Fitting a minibinder to a threonyl-tRNA synthetase editing domain

An exposed strand edge poses a chemical problem: its backbone groups already hydrogen-bond to water, so a binder must replace those bonds while fitting the oily side chains nearby. Here that edge belongs to a threonyl-tRNA synthetase editing domain-containing protein from the TACK group, and the binder is a 65-residue minibinder. All structures and binding effects are computed, not measured.

Target sequence: MRILLIHAEKFWWKVTKPVRIPIRDEITSENSEGEFENVLVAFTCVEADDEENFEEKCMKAVESIIEVSSRIGVKSVIIYPYAHLSNKLGGLETTIKILRIITTILSEKGLKVKQSPFGYYKEFILHCKGHPLSESLRVI

Starting binder: QARPNREPMEVRGSDDPESDSEFWRAMAELVARAIGEPDVTVEEVAPGVFRIESENYEYELRAAR

Co-folded model of the target and the binder:
């Protein structure tokens, strides 16, 4: 699993069209577009190797996100599915499951969490902050 | 090794196959900053295809296909 963690002053997305795959998240008026300020964006790529110990992988992802959230002082997190971080992508069902588990655990731990829908192309605007902790990469 | 201070940056565009090289270059730069290794390199190896390399990381960032 690869996670690009970005501390954003502003982040906006809008779904443009579905990816041609058999399984996608449901689109609603609430998740087709989003706008956020002072947020931690987790660009998340689930990999094939994540399926075999997915519970441990999910916990390591949660711990990594919480670590960065605590260091930058931000409690709002966006889980953004982003398949471009790896050439060894996980299956569609495994990806949906892992992203949902990570989102659920982060919410249970008191973070304000929003997941961008899986299986769609999106337009986005990201205003990345410039402090030393504004960008990090986790390989889990 | 402390990471240097960086300029704030904006990334805007779409992640679909039709996005231009400017979007993919900006995403590649964010990945390079996130790796944070002093030897990290970013090279456009083909139009809209960016190779990111360090001692510990190697990836090509591109529009799908």
């Amino acid at each position: 699993m690869r996670i690009l963690l970005i501390h954003a002053e502003k982040f906006w997305w809008k779904v443009t069209k579905p990816v041609r795959i058999p399984i996608r998240d449901e689109i609603t008026s609430e998740n087709s577009e989003g706008e956020f300020e002072n947020v931690l964006v987790a660009f998340t790529c689930v990999e094939a190797d994540d399926e075999e110990n997915f519970e441990e992988k999910c916990m390591k992802a949660v711990e990594s996100i919480i670590e960065v959230s605590s260091r930058i002082g931000v409690k709002s997190v966006i889980i953004y599915p982003y398949a471009h971080l790896s050439n060894k992508l996980g299956g569609l069902e495994t990806t949906i499951k892992i992203l949902r588990i990570i989102t659920t655990i982060l919410s249970e731990k008191g973070l304000k969490v929003k997941q961008s829908p899986f299986g769609y192309y999106k337009e986005f605007i990201l205003h990345c902050k410039g402090h030393p902790l504004s960008e990090s990469l986790r390989v889990i | 090794q402390a990471r240097p201070n960086r300029e704030p940056m904006e990334v805007r565009g779409s992640d679909d196959p039709e996005s231009d090289s400017e979007f993919w270059r900006a995403m590649a730069e964010l990945v390079a900053r996130a790796i944070g290794e002093p030897d990290v390199t970013v090279e456009e190896v083909a139009p809209g295809v960016f190779r990111i390399e360090s001692e510990n990381y190697e990836y090509e960032l591109r529009a799908a296909r």

The binder's first strand pairs with the target's edge, and its helix covers the adjoining hydrophobic surface. Each design mutates the best binder so far, called the parent.

The first design puts glutamate in place of Pro8, a loop residue that grazes target Cys128, Lys129 and Gly130. Predicted affinity roughly matches the parent's, so proline stays. Glu8 hydrogen-bonds to target His127 and rests on Lys129, but it approaches the like charge of target Glu9, and binder Glu10 loses His127. The changes probably cancel.

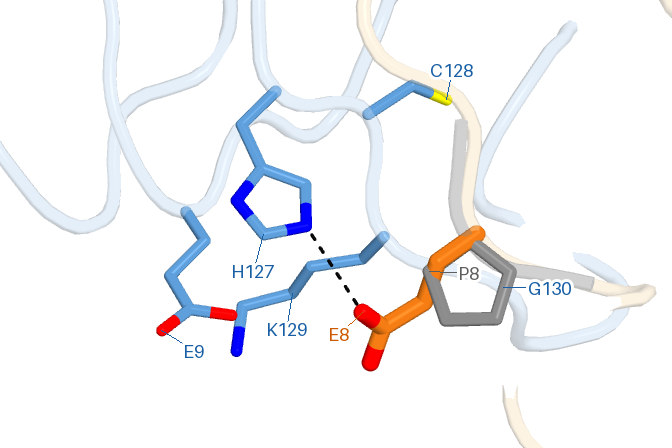
Pro8 to glutamate near target Glu9 and His127 to Gly130, with the old side chain gray, the new one orange and target residues blue. Here and below, any dashes link polar atoms that lie close in one sampled model; a bond that most other predictions lack is treated as absent in the text.

Next comes arginine in place of Glu10, a first-strand residue that touches target Ile125 and hydrogen-bonds to His127. This leaves predicted affinity about as it is, and is not kept. Arg10 still lies against His127, suggesting that neither the negative charge nor the hydrogen bond is essential.

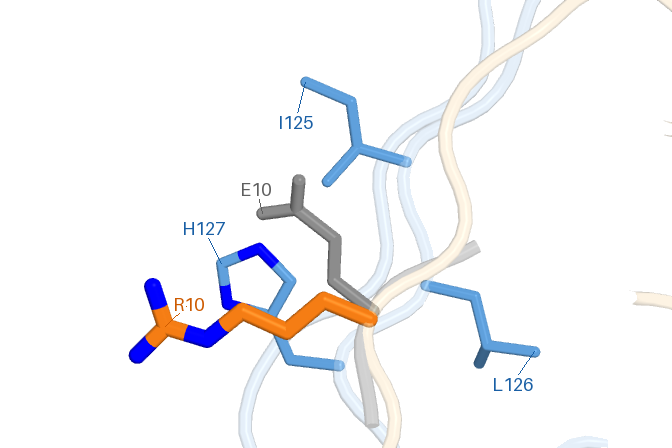
Glu10 to arginine, with target Ile125, Leu126 and His127.

Aspartate in place of the same Glu10 is paired with leucine in place of Ala34, which faces target Glu135, Ser136 and Leu137 from the helix. The model estimates greatly diminished binding, and the parent stands. No reliable bound arrangement emerges. Leucine may crowd the helix against the target, but either mutation could be responsible.

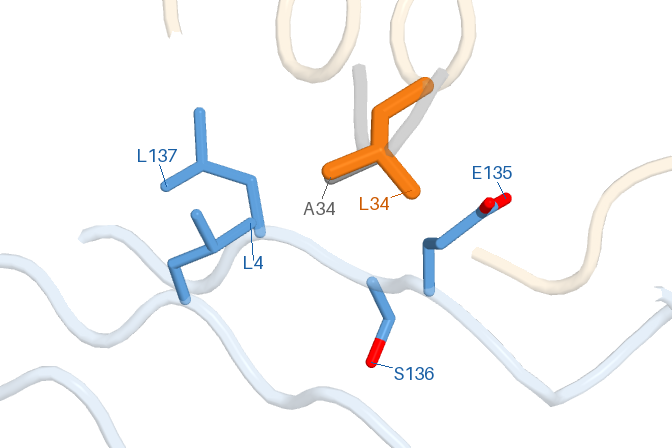
Ala34 to leucine, with target Leu4, Glu135, Ser136 and Leu137.

The first strand now takes histidine in place of Arg12, which rests on target Ile125, and lysine in place of Gly13, whose backbone pairs with target Phe124. With these introduced, the predicted complex is far weaker, and both are dropped. The binder cannot be placed with confidence, so contacts offer no explanation.

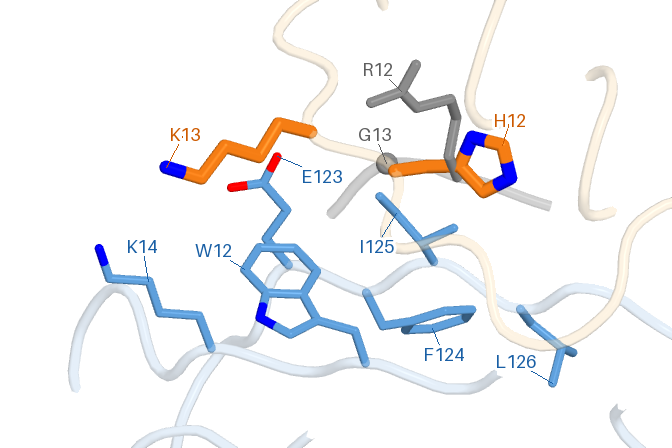
Arg12 to histidine and Gly13 to lysine, laid onto the earlier design's pose near target Glu123 to Leu126.

Another design has valine in place of Glu10, beside target Ile125 and His127, and phenylalanine in place of Arg62, whose fourth-strand backbone hydrogen-bonds to target His84. The prediction is enhanced binding, and this becomes the parent. Val10 lies against His127, while Phe62 only brushes His84. Binder Met27 gains target Phe43 and binder Val31 gains target Leu4, although binder Tyr59 loses its bonds to target His84 and Leu85. Valine's preference for strands may help, but the credit cannot be divided.

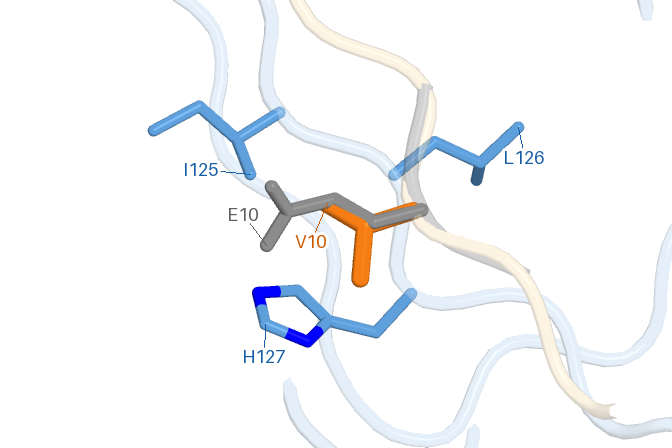
Glu10 to valine, with target Ile125, Leu126 and His127.

Arginine in place of Gly13, the backbone partner of target Phe124, comes with phenylalanine in place of Ala34, which meets target Glu135 to Leu137. Predicted affinity decreases, and neither is kept. Both new residues preserve those contacts, but binder Asp15 loses its hydrogen bonds to target Tyr80 and Lys122 and nears the target's acidic Glu123. The added bulk may displace that binder loop.

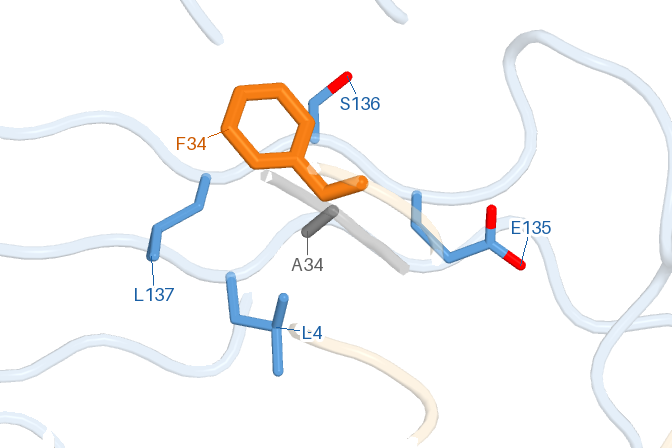
Ala34 to phenylalanine, with target Leu4, Glu135, Ser136 and Leu137.

At the binder's C-terminus, glutamine goes in place of Arg65, which touches target Leu89 and hydrogen-bonds to the backbone of target Ala83. This improves predicted affinity and is carried forward. Gln65 keeps both contacts and adds a bond to the backbone of target Ser86. An amide can both donate and accept hydrogen bonds, which probably suits this loop's exposed backbone.

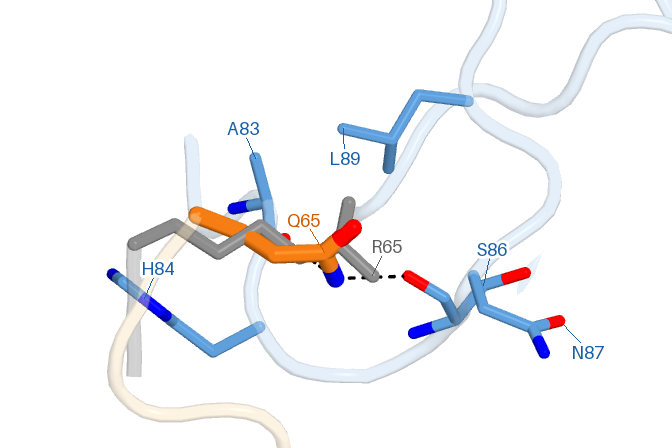
Arg65 to glutamine, with target Ala83, His84, Ser86, Asn87 and Leu89.

The helix receives asparagine in place of Val31, in light contact with target Leu4, Leu85 and Leu137, and valine in place of Ala34, against target Glu135 to Leu137. The model estimates sharply diminished binding, so the parent stays. Val34 adds target Leu4, but binder Met27 loses target Phe43 and binder Asp15 loses target Tyr80. A polar amide among leucines and a beta-branched residue at position 34 of the helix are both plausible costs.

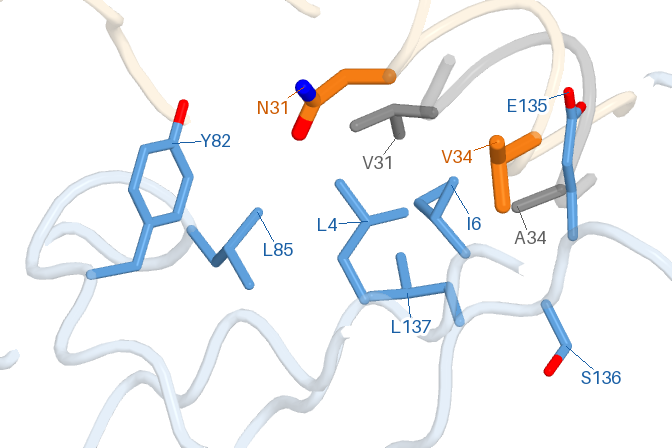
Val31 to asparagine and Ala34 to valine, near target Leu4, Tyr82, Leu85 and Glu135 to Leu137.

Phenylalanine in place of Tyr59 removes a hydroxyl from a fourth-strand residue that now lies on target Leu137 and Val139. The modelled complex is weaker, and tyrosine stays. Phe59 keeps those contacts and adds target Arg2, while binder Leu61 shifts from target His84 to Leu85. The hydroxyl has no evident target partner in the parent, so the loss is not clearly explained.

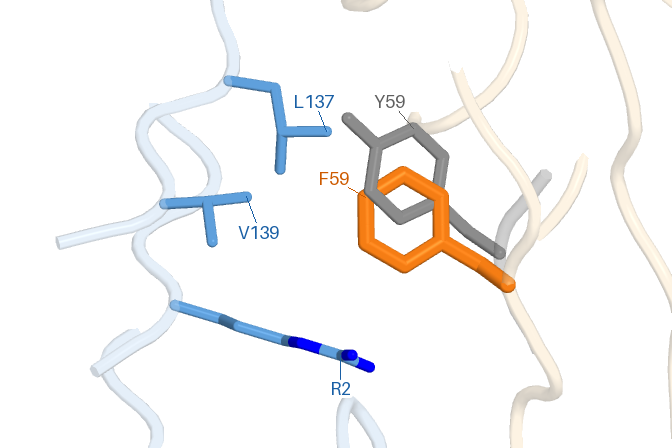
Tyr59 to phenylalanine, with target Arg2, Leu137 and Val139.

Glutamine goes in place of Phe62, which in this parent bonds to target His84 through its backbone and leans on target Ser86 and Asn87. The prediction is much reduced binding, so phenylalanine remains. Gln62 loses that packing and part of the backbone bonding, and binder Ala63 and Gln65 also lose bonds to the same loop. The ring probably helps seat this whole segment.

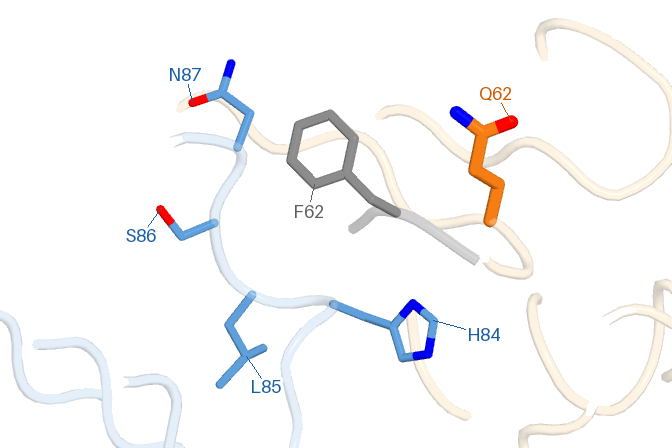
Phe62 to glutamine, with target His84, Leu85, Ser86 and Asn87.

Threonine in place of Val11 and proline in place of Gly13 alter residues whose backbones pair with target Leu126 and Phe124, respectively. Predicted affinity falls far below the parent's, and both are discarded. Those pairings vanish, as does the one between binder Met9 and target Cys128. Proline has no backbone NH to donate, making it the likelier cause, though it is not tested alone.

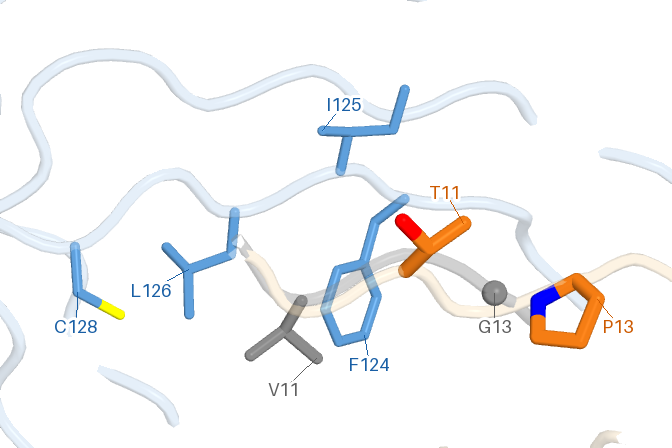
Val11 to threonine and Gly13 to proline, with target Phe124, Ile125, Leu126 and Cys128.

Methionine in place of Arg12, on target Ile125, is combined with lysine in place of Ala34, on target Glu135 to Leu137. The pair greatly weakens predicted affinity and is set aside. The model finds no dependable placement for the binder. Burying a long, charged side chain where a methyl group sits could be costly, but losing arginine may also matter.

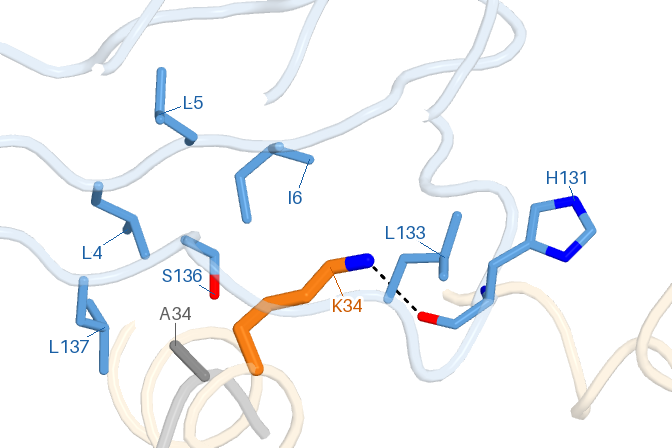
Ala34 to lysine, near target Leu4, Ile6, Ser136 and Leu137.

Leucine goes in place of both Arg12, on target Ile125, and Met27, which reaches from the helix to target Phe43, Tyr82 and Phe124. The model estimates far poorer binding, and the parent stands. Leu12 still meets Ile125, but Leu27 loses Phe43 and only skims the other rings. Methionine's longer, flexible chain likely fits this aromatic cluster better, although the mutations are not separated.

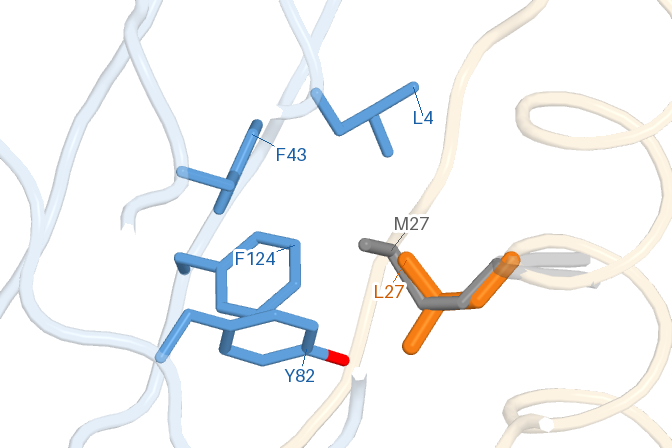
Met27 to leucine, with target Leu4, Phe43, Tyr82 and Phe124.

Isoleucine in place of Val11, the partner of target Leu126, accompanies arginine in place of Phe62, on target His84, Ser86 and Asn87. With both introduced, the predicted complex is weaker, and neither is kept. Their backbone bonds survive, but Arg62 does not pack against Ser86. As with glutamine, this suggests a role for the ring, though isoleucine may contribute.

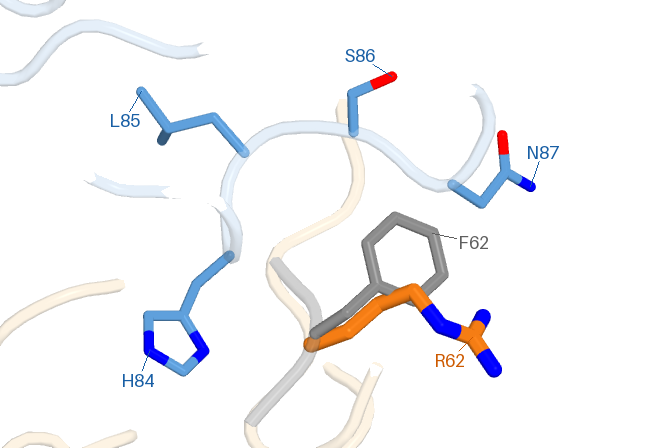
Phe62 to arginine, with target His84, Leu85, Ser86 and Asn87.

The fourth strand takes arginine in place of Tyr59, on target Leu137 and Val139, and aspartate in place of Leu61, on target His84. The prediction is reduced binding, so the parent remains. Arg59 has no lasting contact, Asp61 merely grazes target Asn87, and binder Phe62 loses its bonds to His84. A new salt bridge from binder Glu60 to target Arg2 apparently cannot repay these losses.

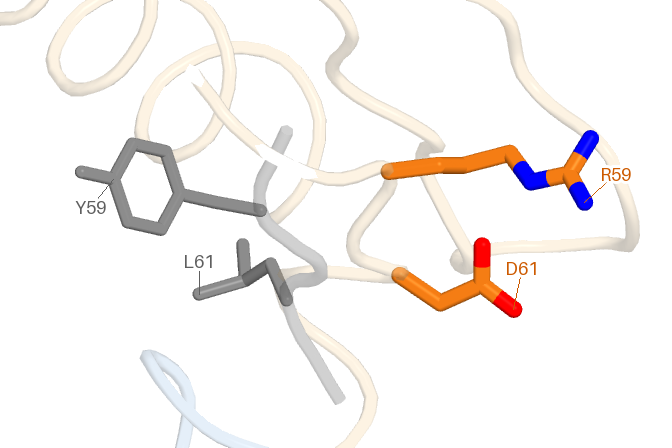
Tyr59 to arginine and Leu61 to aspartate, with the old binder laid onto the new pose and no target residue near enough to draw.

Valine goes in place of Phe23, a helix residue on target Phe124, and tryptophan in place of Phe50, a third-strand residue without steady target contact. Predicted affinity increases, making this the parent. Val23 still touches Phe124, and binder Val11 now does too, while Trp50 stays out of the interface. The smaller residue may let the strand settle closer, or tryptophan may firm up the fold; this design cannot distinguish the two.

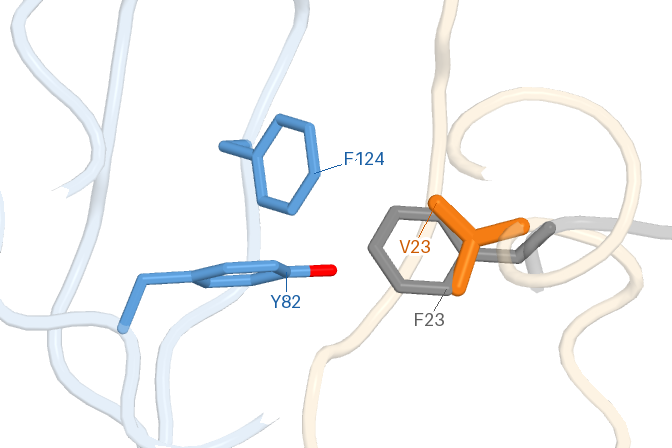
Phe23 to valine, with target Tyr82 and Phe124.

In the loops, methionine goes in place of Arg6, whose backbone bonds to target Gly130, and aspartate in place of Glu18, which brushes target Lys17. The model estimates essentially unchanged binding, and the parent stays. Met6 touches Gly130 without the bond, and Asp18 makes no stable contact, suggesting that the lost interactions are worth little.

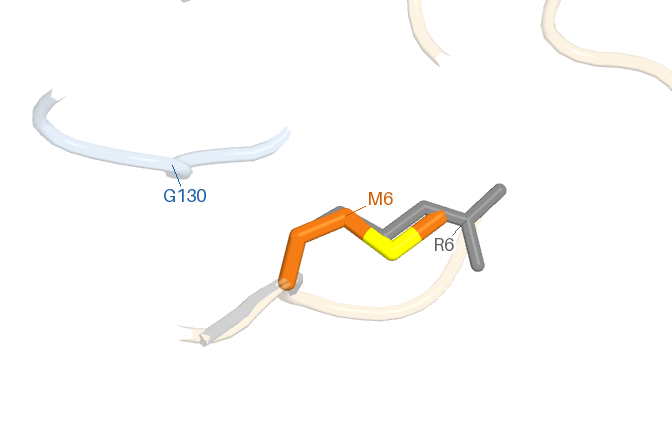
Arg6 to methionine, with target Gly130.

Asparagine goes in place of Arg3, a loop residue that hydrogen-bonds to target Pro132 and forms a salt bridge with target Glu135, alongside leucine in place of Arg6, on target Gly130. The predicted complex is about as tight, and neither is adopted. Asn3 lets go of the target, while Leu6 settles on Pro132. These polar contacts may gain little over bonds to water, or the new packing may compensate.

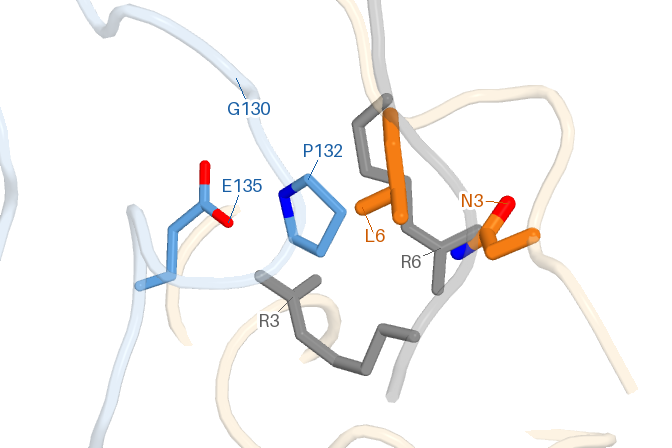
Arg3 to asparagine and Arg6 to leucine, with the old binder laid onto the new pose near target Gly130, Pro132 and Glu135.

The best design overall carries Val10, Val23, Trp50, Phe62 and Gln65. It is predicted to bind far better than the starting binder, and its interface is modelled with confidence.

Final binder: QARPNREPMVVRGSDDPESDSEVWRAMAELVARAIGEPDVTVEEVAPGVWRIESENYEYELFAAQ

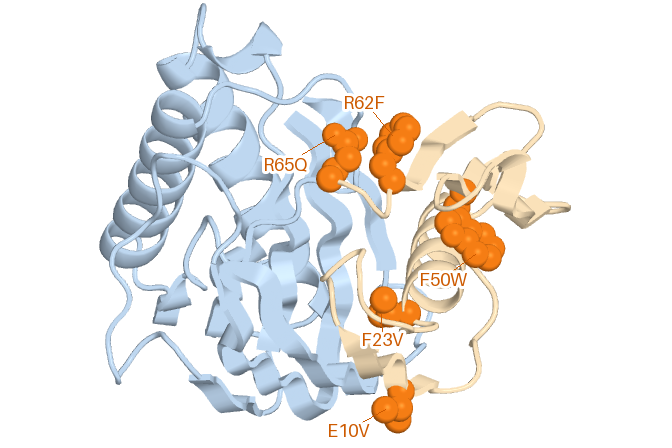
The whole final complex, with the target pale blue, the binder pale orange and side chains that differ from the start as orange spheres.

The predictions favor a binder whose Met9, Val11 and Gly13 pair backbone to backbone with target Cys128, Leu126 and Phe124, followed by Asp15 bonding to target Tyr80 and Lys122. On the binder's helix, they favor flexible methionine at 27 for the target's aromatic cluster, compact hydrophobic residues at 23 and 31, and alanine at 34. Every replacement of Arg12, Gly13 or Ala34 fares worse, although always alongside a second mutation, and the other helix preferences also rest on paired changes.

Single mutations give the clearest evidence near the binder's C-terminus: tyrosine at 59 against target Leu137, and phenylalanine at 62 and glutamine at 65 along the target loop from Ala83 to Leu89. Binder positions 3, 6, 8, 10 and 18 appear more tolerant. The predictions argue against proline in the pairing strand, added bulk at 13 or 34, and polar or charged replacements for the packing residues at 31, 61 and 62.